A leucine on one helix of homoserine dehydrogenase sits among side chains from a nanobody's framework and CDR2, with charged residues close by. This enzyme, from Pseudomonadota, is the target, and the nanobody is the binder. All structures and outcomes here are computed rather than measured, so every effect on binding is an untested prediction.

Target sequence: MEQQNIAIIGLGRVGAVFLERLLQLDKHGINIVCVAELKETSGRLLAQDNEVKIVDLAEMITISNEIEIIFDFTGDDKTRKTLRDKLALVNNHYTIVAPENIAKIIWAVMGNQIPFPDFHNEKGY

Starting nanobody: QVQLVETGGGLVQPGGSLRLSCTASGFTFSENSMTWYRQAPGKQRELVAVIFAKGDRTNYTDSVRGRFTISRDNTKNMVYLQMNSLKPEDTAVYYCNVLGSDSWGQGTQVTVSS

The predicted pose of the binder on its target:
Amino acid sequence: MEQQNIAIIGLGRVGAVFLERLLQLDKHGINIVCVAELKETSGRLLAQDNEVKIVDLAEMITISNEIEIIFDFTGDDKTRKTLRDKLALVNNHYTIVAPENIAKIIWAVMGNQIPFPDFHNEKGY
Amino acid sequence: QVQLVETGGGLVQPGGSLRLSCTASGFTFSENSMTWYRQAPGKQRELVAVIFAKGDRTNYTDSVRGRFTISRDNTKNMVYLQMNSLKPEDTAVYYCNVLGSDSWGQGTQVTVSS
């Protein structure tokens, strides 16, 4: 069975729910390679509790050849640009960086009863 | 609409204990993880504890680990925070919430003072 290898950057309100739903589902075909979160958020605590590998952005780039999709839930255009630039520097042309608007679509598809947070993360995380 | 009502705050001496309660509505309670946050005067709201929906597993920030216990009662749609060995640094307004929500209740004041 083919695995979709993903990473998540930002485990605030949106990223935390995304991670939780993935861990709650008896999902085959999705492998969470790593996550990145700088602050002590509920999503970071969830990752620790489930032994999901937590890395910084530099480490994520060094292993990016193992990652097919990076979900960027930081809401920070600067972070997204940095990711794409660093991926290009390591000659990685196949890792997709999925921005927050993709997260809104996934949120809707998941059938969440909680509205997508009206959160503008101008600082990123 | 998500609605949260926090109760149980009060004035307590250092080393004392309090038990906070939160009634939640507007979503399927048993399928959602619940959190406690706190906000001290002049500070940003910070996470305290989380209780996950599946398996009733819990986790805590380092500042409260070993002293606070989060729990839930799915039959009553309630989440609790047992706070032991309270310190002046725990003085804050405490808020419960459901994971992913940015809707807040009024909170309940906890004051730890001699």
């Amino acid at each position: 069975m083919e695995q979709q290898n993903i990473a998540i950057i930002g485990l605030g309100r949106v990223g935390a729910v995304f991670l939780e739903r993935l861990l709650q589902l008896d999902k085959h075909g999705i492998n969470i390679v790593c996550v990145a979160e700088l602050k002590e958020t509920s999503g970071r605590l969830l990752a620790q509790d489930n032994e999901v590998k937590i890395v910084d952005l530099a480490e994520m780039i060094t292993i990016s050849n193992e990652i097919e999709i990076i979900f960027d839930f930081t809401g920070d255009d600067k972070t997204r640009k940095t990711l794409r630039d660093k991926l290009a520097l390591v000659n990685n042309h196949y890792t997709i960086v999925a921005p927050e608007n993709i997260a809104k679509i996934i949120w809707a598809v998941m059938g969440n009863q909680i509205p997508f947070p009206d959160f503008h993360n101008e600082k990123g995380y | 609409q998500v609605q949260l009502v926090e109760t149980g705050g009060g004035l307590v001496q250092p080393g004392g204990s309090l038990r906070l309660s939160c009634t939640a509505s507007g979503f399927t309670f048993s399928e959602n993880s619940m959190t406690w946050y706190r906000q001290a005067p002049g500070k940003q709201r910070e996470l305290v504890a989380v209780i996950f929906a599946k398996g009733d597993r819990t986790n805590y920030t380092d500042s409260v680990r070993g002293r606070f216990t989060i729990s839930r009662d799915n039959t009553k749609n309630m989440v609790y925070l047992q706070m032991n060995s309270l310190k002046p640094e725990d003085t804050a307004v405490y808020y419960c919430n459901v994971l992913g929500s940015d809707s807040w209740g009024q909170g309940t004041q906890v004051t730890v003072s001699s």

Numbering runs sequentially along each chain, without an antibody scheme. Each round mutates the current lead, the best design so far.

## Round 1: Gly100

Threonine in place of Gly100, in the binder's CDR3, is strongly disfavored by the calculation. The glycine only grazes the target around Arg13, Val17, Trp107 and Ile114, and with threonine the nanobody has no reliable placement. A branched side chain may crowd this spot or strain the loop. Glycine stays.

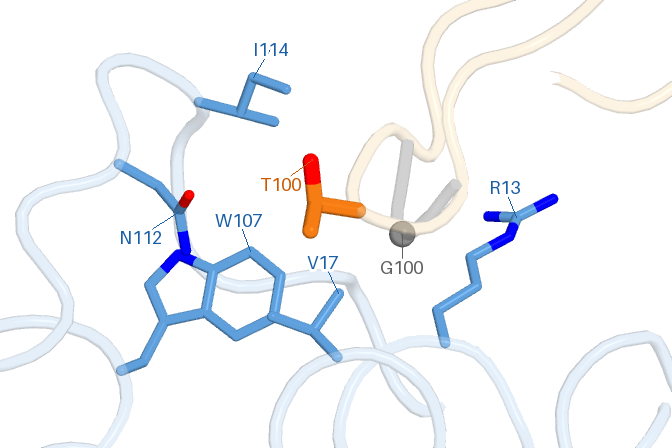
Threonine (new, orange) in place of Gly100 (old, gray), with target residues including Arg13, Val17 and Trp107 in blue. In every panel, a dashed line is a polar contact in that particular model; a bond that most other predictions lack is treated as absent in the text.

## Round 2: Arg57

Glycine in place of Arg57, in CDR2, leaves the calculation essentially indifferent, so the lead stands. Arginine forms a salt bridge with the target's Asp49 and hydrogen bonds to its backbone, while glycine hardly reaches it. Those bonds seem dispensable, though a new backbone hydrogen bond from binder Ser33 to target Glu20 may offset their loss.

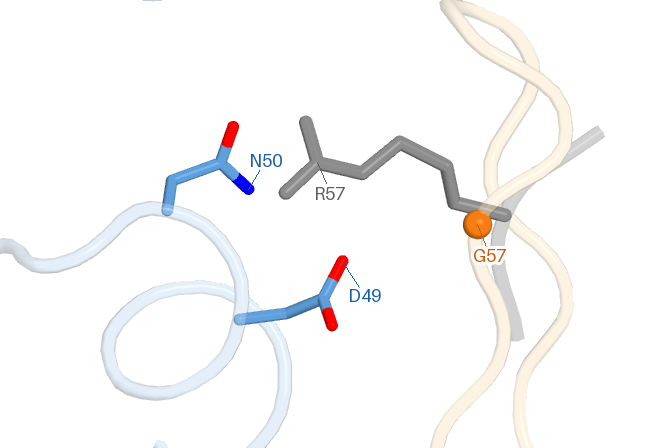
Glycine in place of Arg57, beside target Asp49 and Asn50.

## Round 3: Leu99

Methionine in place of Leu99, in CDR3, is favored by the calculation and enters the lead. Leucine rests against the target's Ala16, Val17 and Glu20. Methionine keeps Ala16 and Glu20 but trades Val17 for Ser42, suggesting that a longer, flexible chain better spans these helical surfaces.

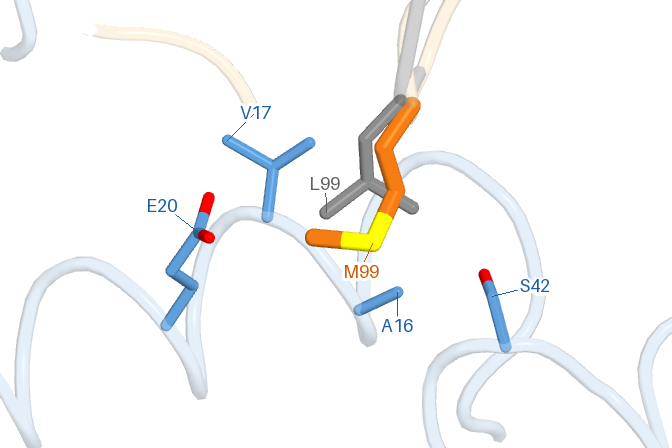
Methionine in place of Leu99, with target Ala16, Val17, Glu20 and Ser42.

## Round 4: Asn59

With valine in place of Asn59, in CDR2, the design is heavily disfavored and set aside. Asparagine lies against the target's Leu45 and hydrogen bonds to its backbone. Valine's side chain cannot form that bond, which may be why no convincing complex emerges.

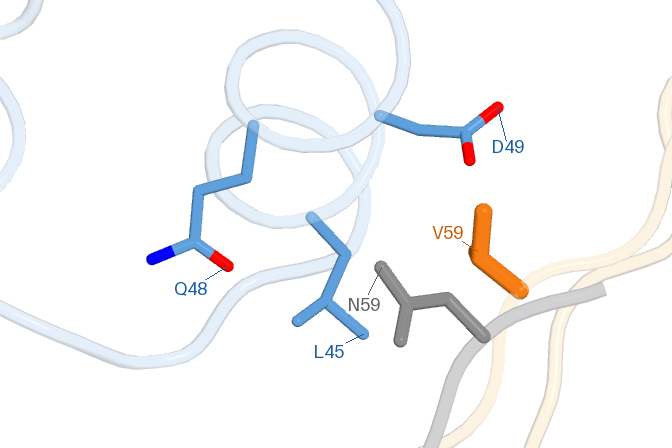
Valine in place of Asn59, near target Leu45, Gln48 and Asp49.

## Round 5: Asn59 again

Next comes aspartate in place of Asn59, which the calculation also strongly disfavors. The modeled placement is again unreliable. Aspartate preserves asparagine's shape but loses its hydrogen bond donor and brings negative charge near the target's Asp49. Both substitutions suggest that the amide matters, and asparagine remains.

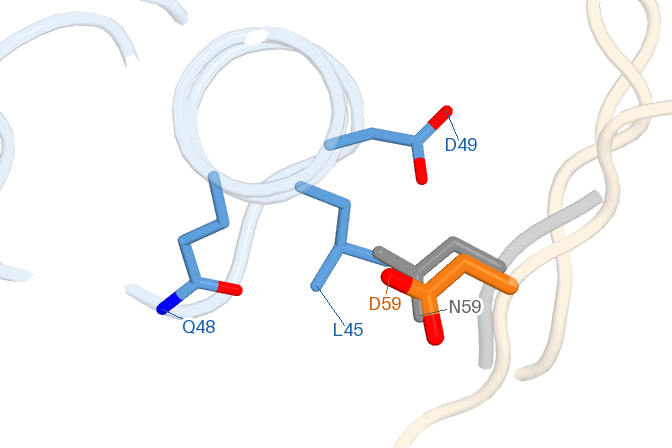
Aspartate in place of Asn59, near target Leu45, Gln48 and Asp49.

## Round 6: Across the CDRs

This round combines leucine in place of Phe27, arginine in place of Phe52, leucine in place of Met99 and asparagine in place of Asp102. The calculation strongly disfavors the set, and the lead is unchanged.

In the lead, Phe27 skims target Gln113 and Ile114, Phe52 meets Leu46 and Asp49, and Asp102 contacts Arg13, Pro117 and the Asp118 backbone. The variant also undoes round 3, but it has no trustworthy placement, and no single mutation can be blamed.

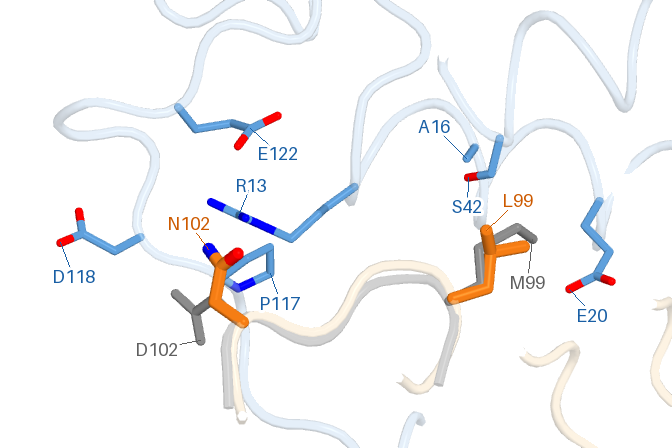
Leucine in place of Met99 and asparagine in place of Asp102, overlaid on the earlier pose near target Arg13, Glu20 and Pro117.

## Round 7: Val50

Glutamine in place of Val50, in CDR2, is sharply disfavored by the calculation. Valine makes a hydrophobic contact with the target's Leu45, whereas the glutamine variant finds no dependable fit. A longer, polar side chain probably suits this greasy patch poorly, so valine stays.

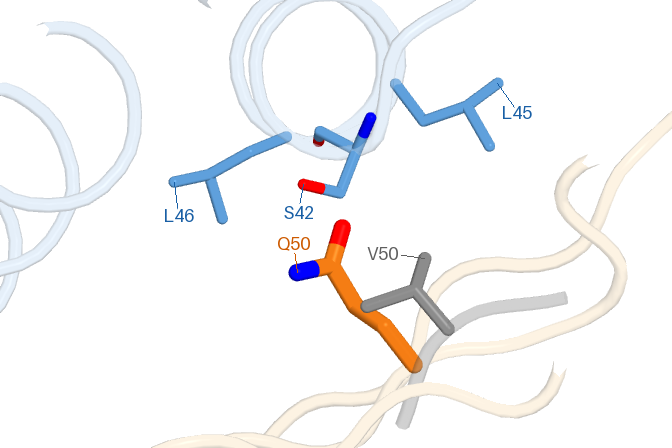
Glutamine in place of Val50, with target Ser42, Leu45 and Leu46.

## Round 8: Thr58

Serine in place of Thr58 trims a methyl group from CDR2, and the calculation favors it. Either residue only brushes the target's Asp49, so the contacts do not explain the gain. Ser58 joins Met99 in the current lead.

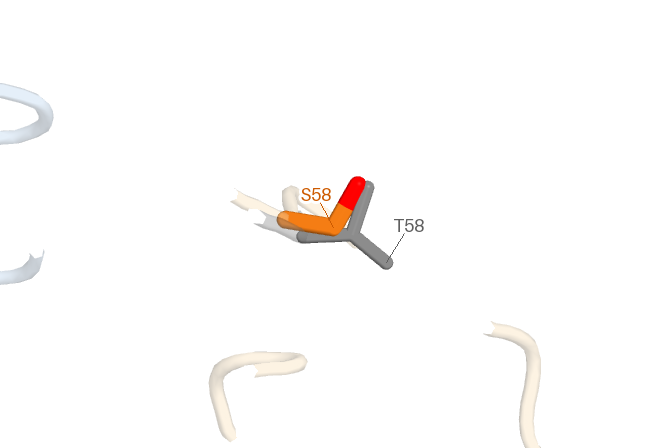
Serine in place of Thr58, with no target residue close enough to show.

## Round 9: Ser101

Proline in place of Ser101, in CDR3, is disfavored by a wide margin and dropped. Serine has only glancing contact with target Arg13 and Ile114, yet proline leaves the whole complex uncertain. Its ring restricts the backbone and removes an amide hydrogen, which may disturb the loop's shape.

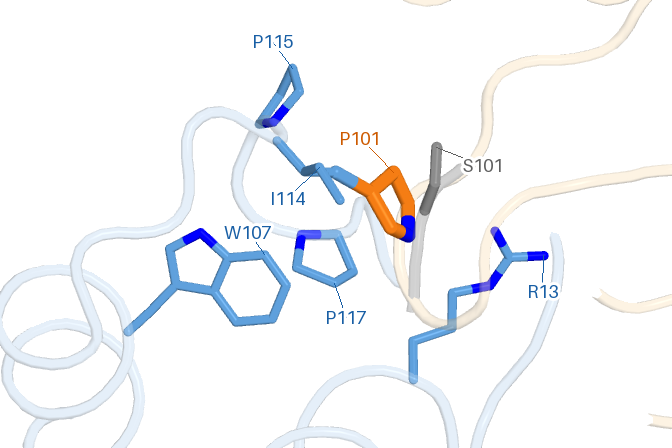
Proline in place of Ser101, near target Arg13, Ile114 and Pro117.

## Round 10: Asn32

Putting tyrosine in place of Asn32, in CDR1, gives a design the calculation favors, and it becomes the lead. Asparagine's hydrogen bond to target Arg21 goes. Tyrosine instead lies against Gln113 and Ile114 and bonds to the Gln113 backbone, while binder Phe27 settles onto the same residues. A ring with a polar tip seems well matched to this target loop.

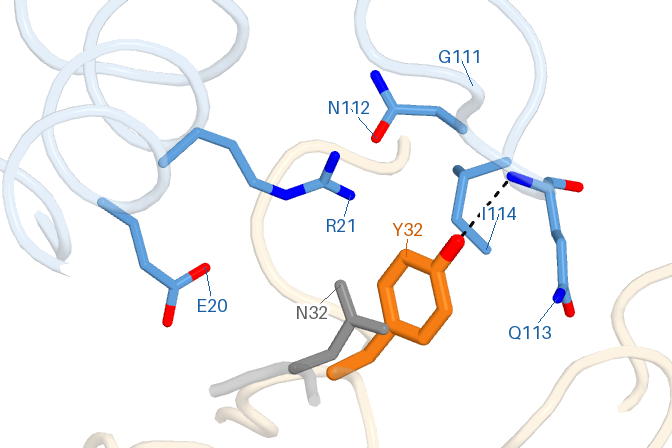
Tyrosine in place of Asn32, with target Arg21, Gln113 and Ile114.

## Round 11: Ser33, Val50, Phe52 and Gly100

Here the binder takes asparagine in place of Ser33, alanine in place of Val50, leucine in place of Phe52 and arginine in place of Gly100. Together they are strongly disfavored, and none is kept.

Ser33 hydrogen bonds to target Glu20 in the lead, while Val50 and Phe52 cover Leu45 and Leu46. The variant yields no credible complex. Thinner hydrophobic cover or bulk at binder position 100 could be responsible, but the effects cannot be separated.

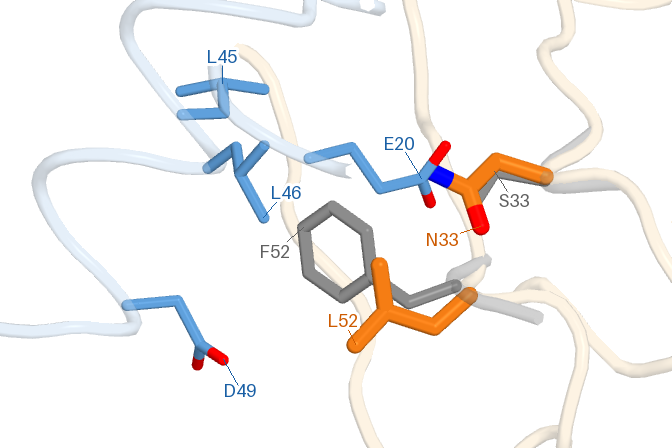
Leucine in place of Phe52 and asparagine in place of Ser33, overlaid on the earlier pose with target Glu20, Leu45, Leu46 and Asp49.

## Round 12: Thr28, Tyr32, Thr35 and Asn59

The mutations are serine in place of Thr28, phenylalanine in place of Tyr32, arginine in place of Thr35 and aspartate in place of Asn59. The calculation heavily disfavors them, leaving the lead as it is.

Thr28 and Tyr32 hydrogen bond to target Gln113 in the lead, and Thr35 just reaches Ser42. The variant cannot be placed reliably. Aspartate at 59 does that alone in round 5, so little can be inferred about the others.

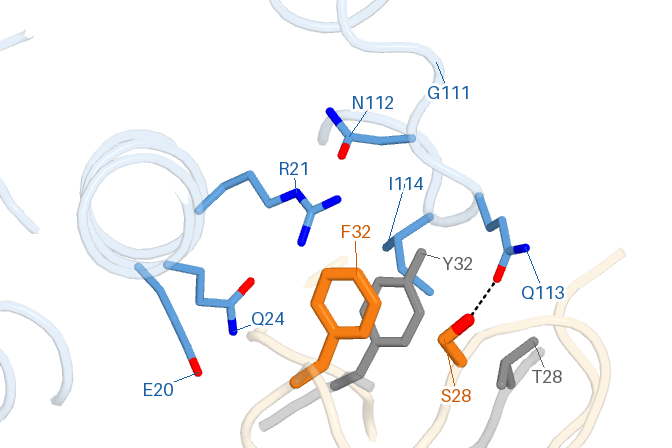
Phenylalanine in place of Tyr32 and serine in place of Thr28, near target Arg21, Gln113 and Ile114.

## Round 13: Glu31, Ala53, Lys54 and Gly55

Leucine in place of Glu31, in CDR1, comes with isoleucine in place of Ala53, isoleucine in place of Lys54 and arginine in place of Gly55, in CDR2. The combination is favored by the calculation, and all four carry forward.

In the previous lead, these positions have little or no steady contact. Now both isoleucines press against target Glu20 and Gln24, Ile54 also reaches Leu23, and Arg55 hydrogen bonds to Asn50. Leu31 stays at the fringe of Gln113. Binder Phe52 exchanges target Asp49 for Leu45, Asn59 bonds to Asp49, and Phe27 leaves Gln113. Broader coverage of the helices plausibly explains the gain, though this round isolates no mutation.

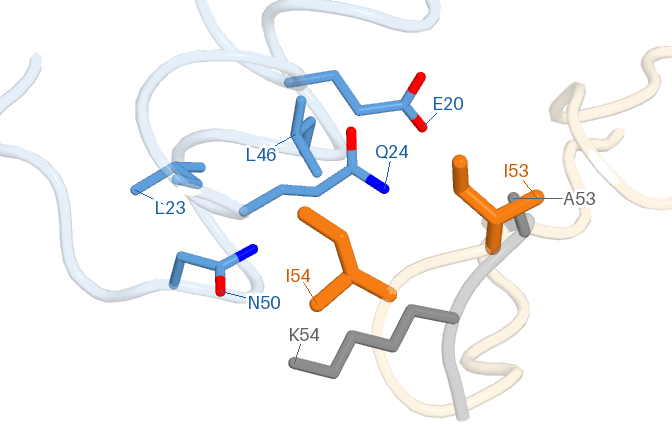
Isoleucines in place of Lys54 and Ala53, with target Glu20, Leu23 and Gln24.

## Round 14: Arg55

Valine in place of Arg55 is strongly disfavored by the calculation. The hydrogen bond to target Asn50 disappears and the nanobody shifts. Binder Val2 and Tyr32 gain contacts among target Pro115, Pro117 and Phe119, but Thr28 loses its bonds to Gln113 and Phe27 leaves Ile114. Arginine, which stays, may help hold the whole binder in register.

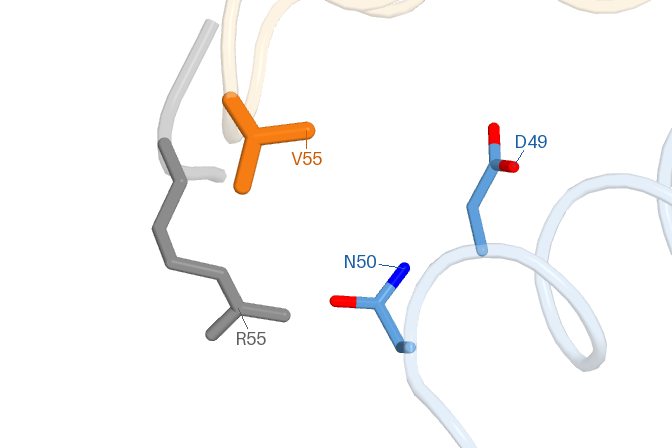
Valine in place of Arg55, beside target Asp49 and Asn50.

## Round 15: Gly100 revisited

With leucine in place of Gly100, the design is greatly disfavored and the lead holds. Leucine does nestle against target Arg13 and Val17, which glycine merely skirts. Added contact cannot explain the loss, so crowding or backbone strain is a likelier cause.

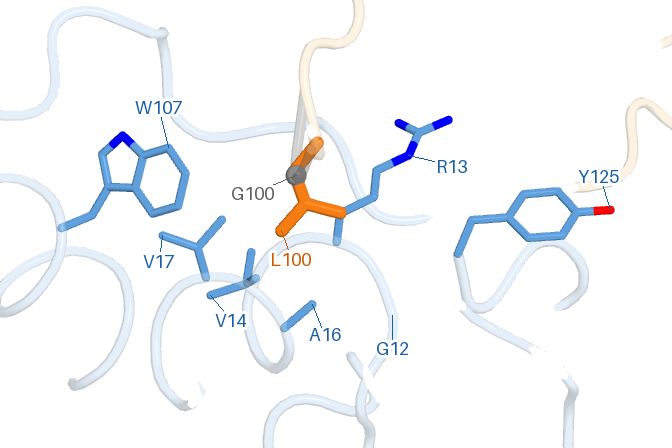
Leucine in place of Gly100, near target Arg13, Val17 and Trp107.

## Round 16: A ring at position 100

Tyrosine in place of Gly100 is likewise strongly disfavored. Its ring lies against target Arg13, Val17, Trp107 and Ile114, a fuller engagement than glycine's. With threonine, leucine and tyrosine each faring badly alone, glycine's smallness or flexibility appears to matter most, and it remains.

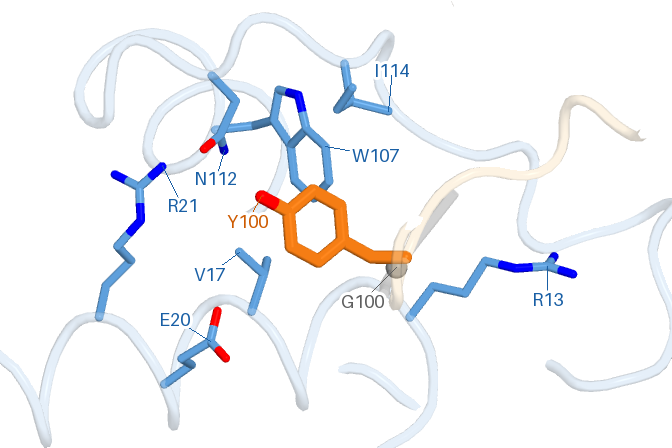
Tyrosine in place of Gly100, with target Arg13, Val17, Trp107 and Ile114.

## Round 17: Tyr32

Aspartate goes in place of Tyr32, and the calculation sharply disfavors it. Aspartate still hydrogen bonds to target Gln113 but lacks the ring's packing there and on Ile114. Despite some new packing elsewhere, binder Thr28 loses a bond to Gln113, Arg55 loses its bond to Asn50, and Phe27 leaves Ile114. The ring seems to support its surroundings, and tyrosine is retained.

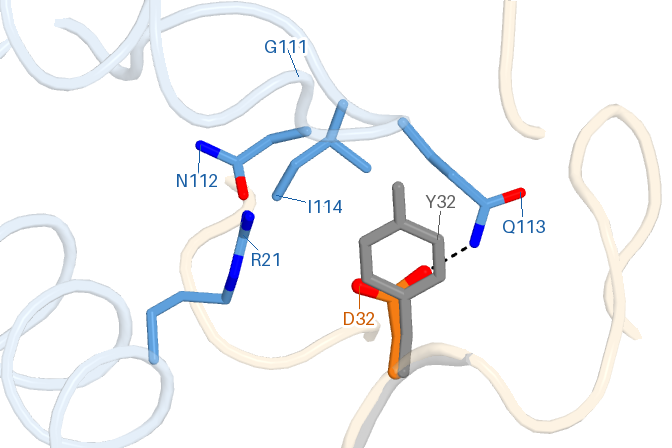
Aspartate in place of Tyr32, near target Arg21, Gln113 and Ile114.

## Round 18: Met99

Tyrosine in place of Met99 is heavily disfavored by the calculation, so methionine stays. In the current lead it contacts target Ala16, Val17, Glu20 and Ser42. Tyrosine keeps these and adds a hydrogen bond to the Ala16 backbone, but binder Ile53 comes away from Glu20. The rigid ring may be too bulky here.

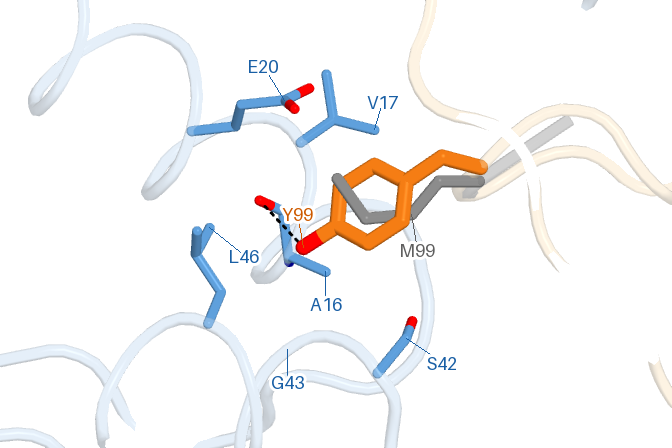
Tyrosine in place of Met99, with target Ala16, Val17, Glu20 and Ser42.

## What the target wants

The best design is the lead from round 13, which the calculation strongly favors over the start. Its new residues are Leu31, Tyr32, Ile53, Ile54, Arg55, Ser58 and Met99.

Final nanobody: QVQLVETGGGLVQPGGSLRLSCTASGFTFSLYSMTWYRQAPGKQRELVAVIFIIRDRSNYTDSVRGRFTISRDNTKNMVYLQMNSLKPEDTAVYYCNVMGSDSWGQGTQVTVSS

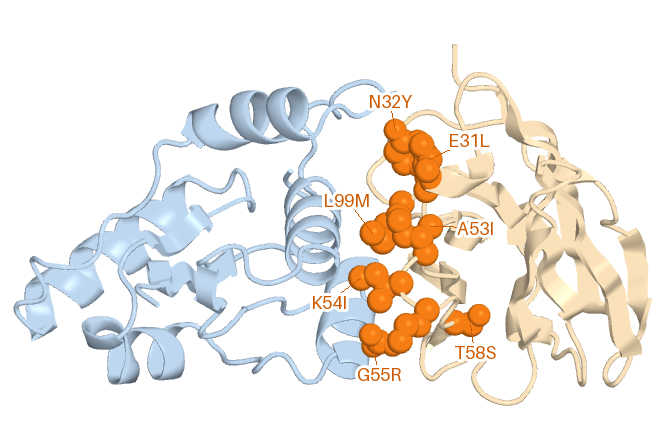
The whole final complex, with the target pale blue, the binder pale orange and side chains that differ from the start as orange spheres.

Along the target helix bearing Leu45, the predictions favor hydrophobic cover flanked by hydrogen bonds. Binder Val50 and Phe52 supply the cover, Asn59 offers an amide to target Asp49, and Arg55 reaches Asn50. Around target Glu20, they favor a flexible methionine at binder position 99 and isoleucines at 53 and 54, although those two are supported only as part of a group.

On the target's Gln113 and Ile114 loop, the preferred residue is tyrosine at binder position 32, alongside Phe27 and Thr28. Binder Ser33 and Asp102 add polar links to target Glu20 and Arg13, respectively, but neither is tested alone. Serine at 58 is favored for no visible reason, while Arg57 appears optional.

The predictions argue against adding a side chain at binder position 100, proline at 101, tyrosine at 99, glutamine at 50, aspartate at 32 or 59, and valine at 55 or 59. Extra contact seems to help predicted binding only where the loops have room for it.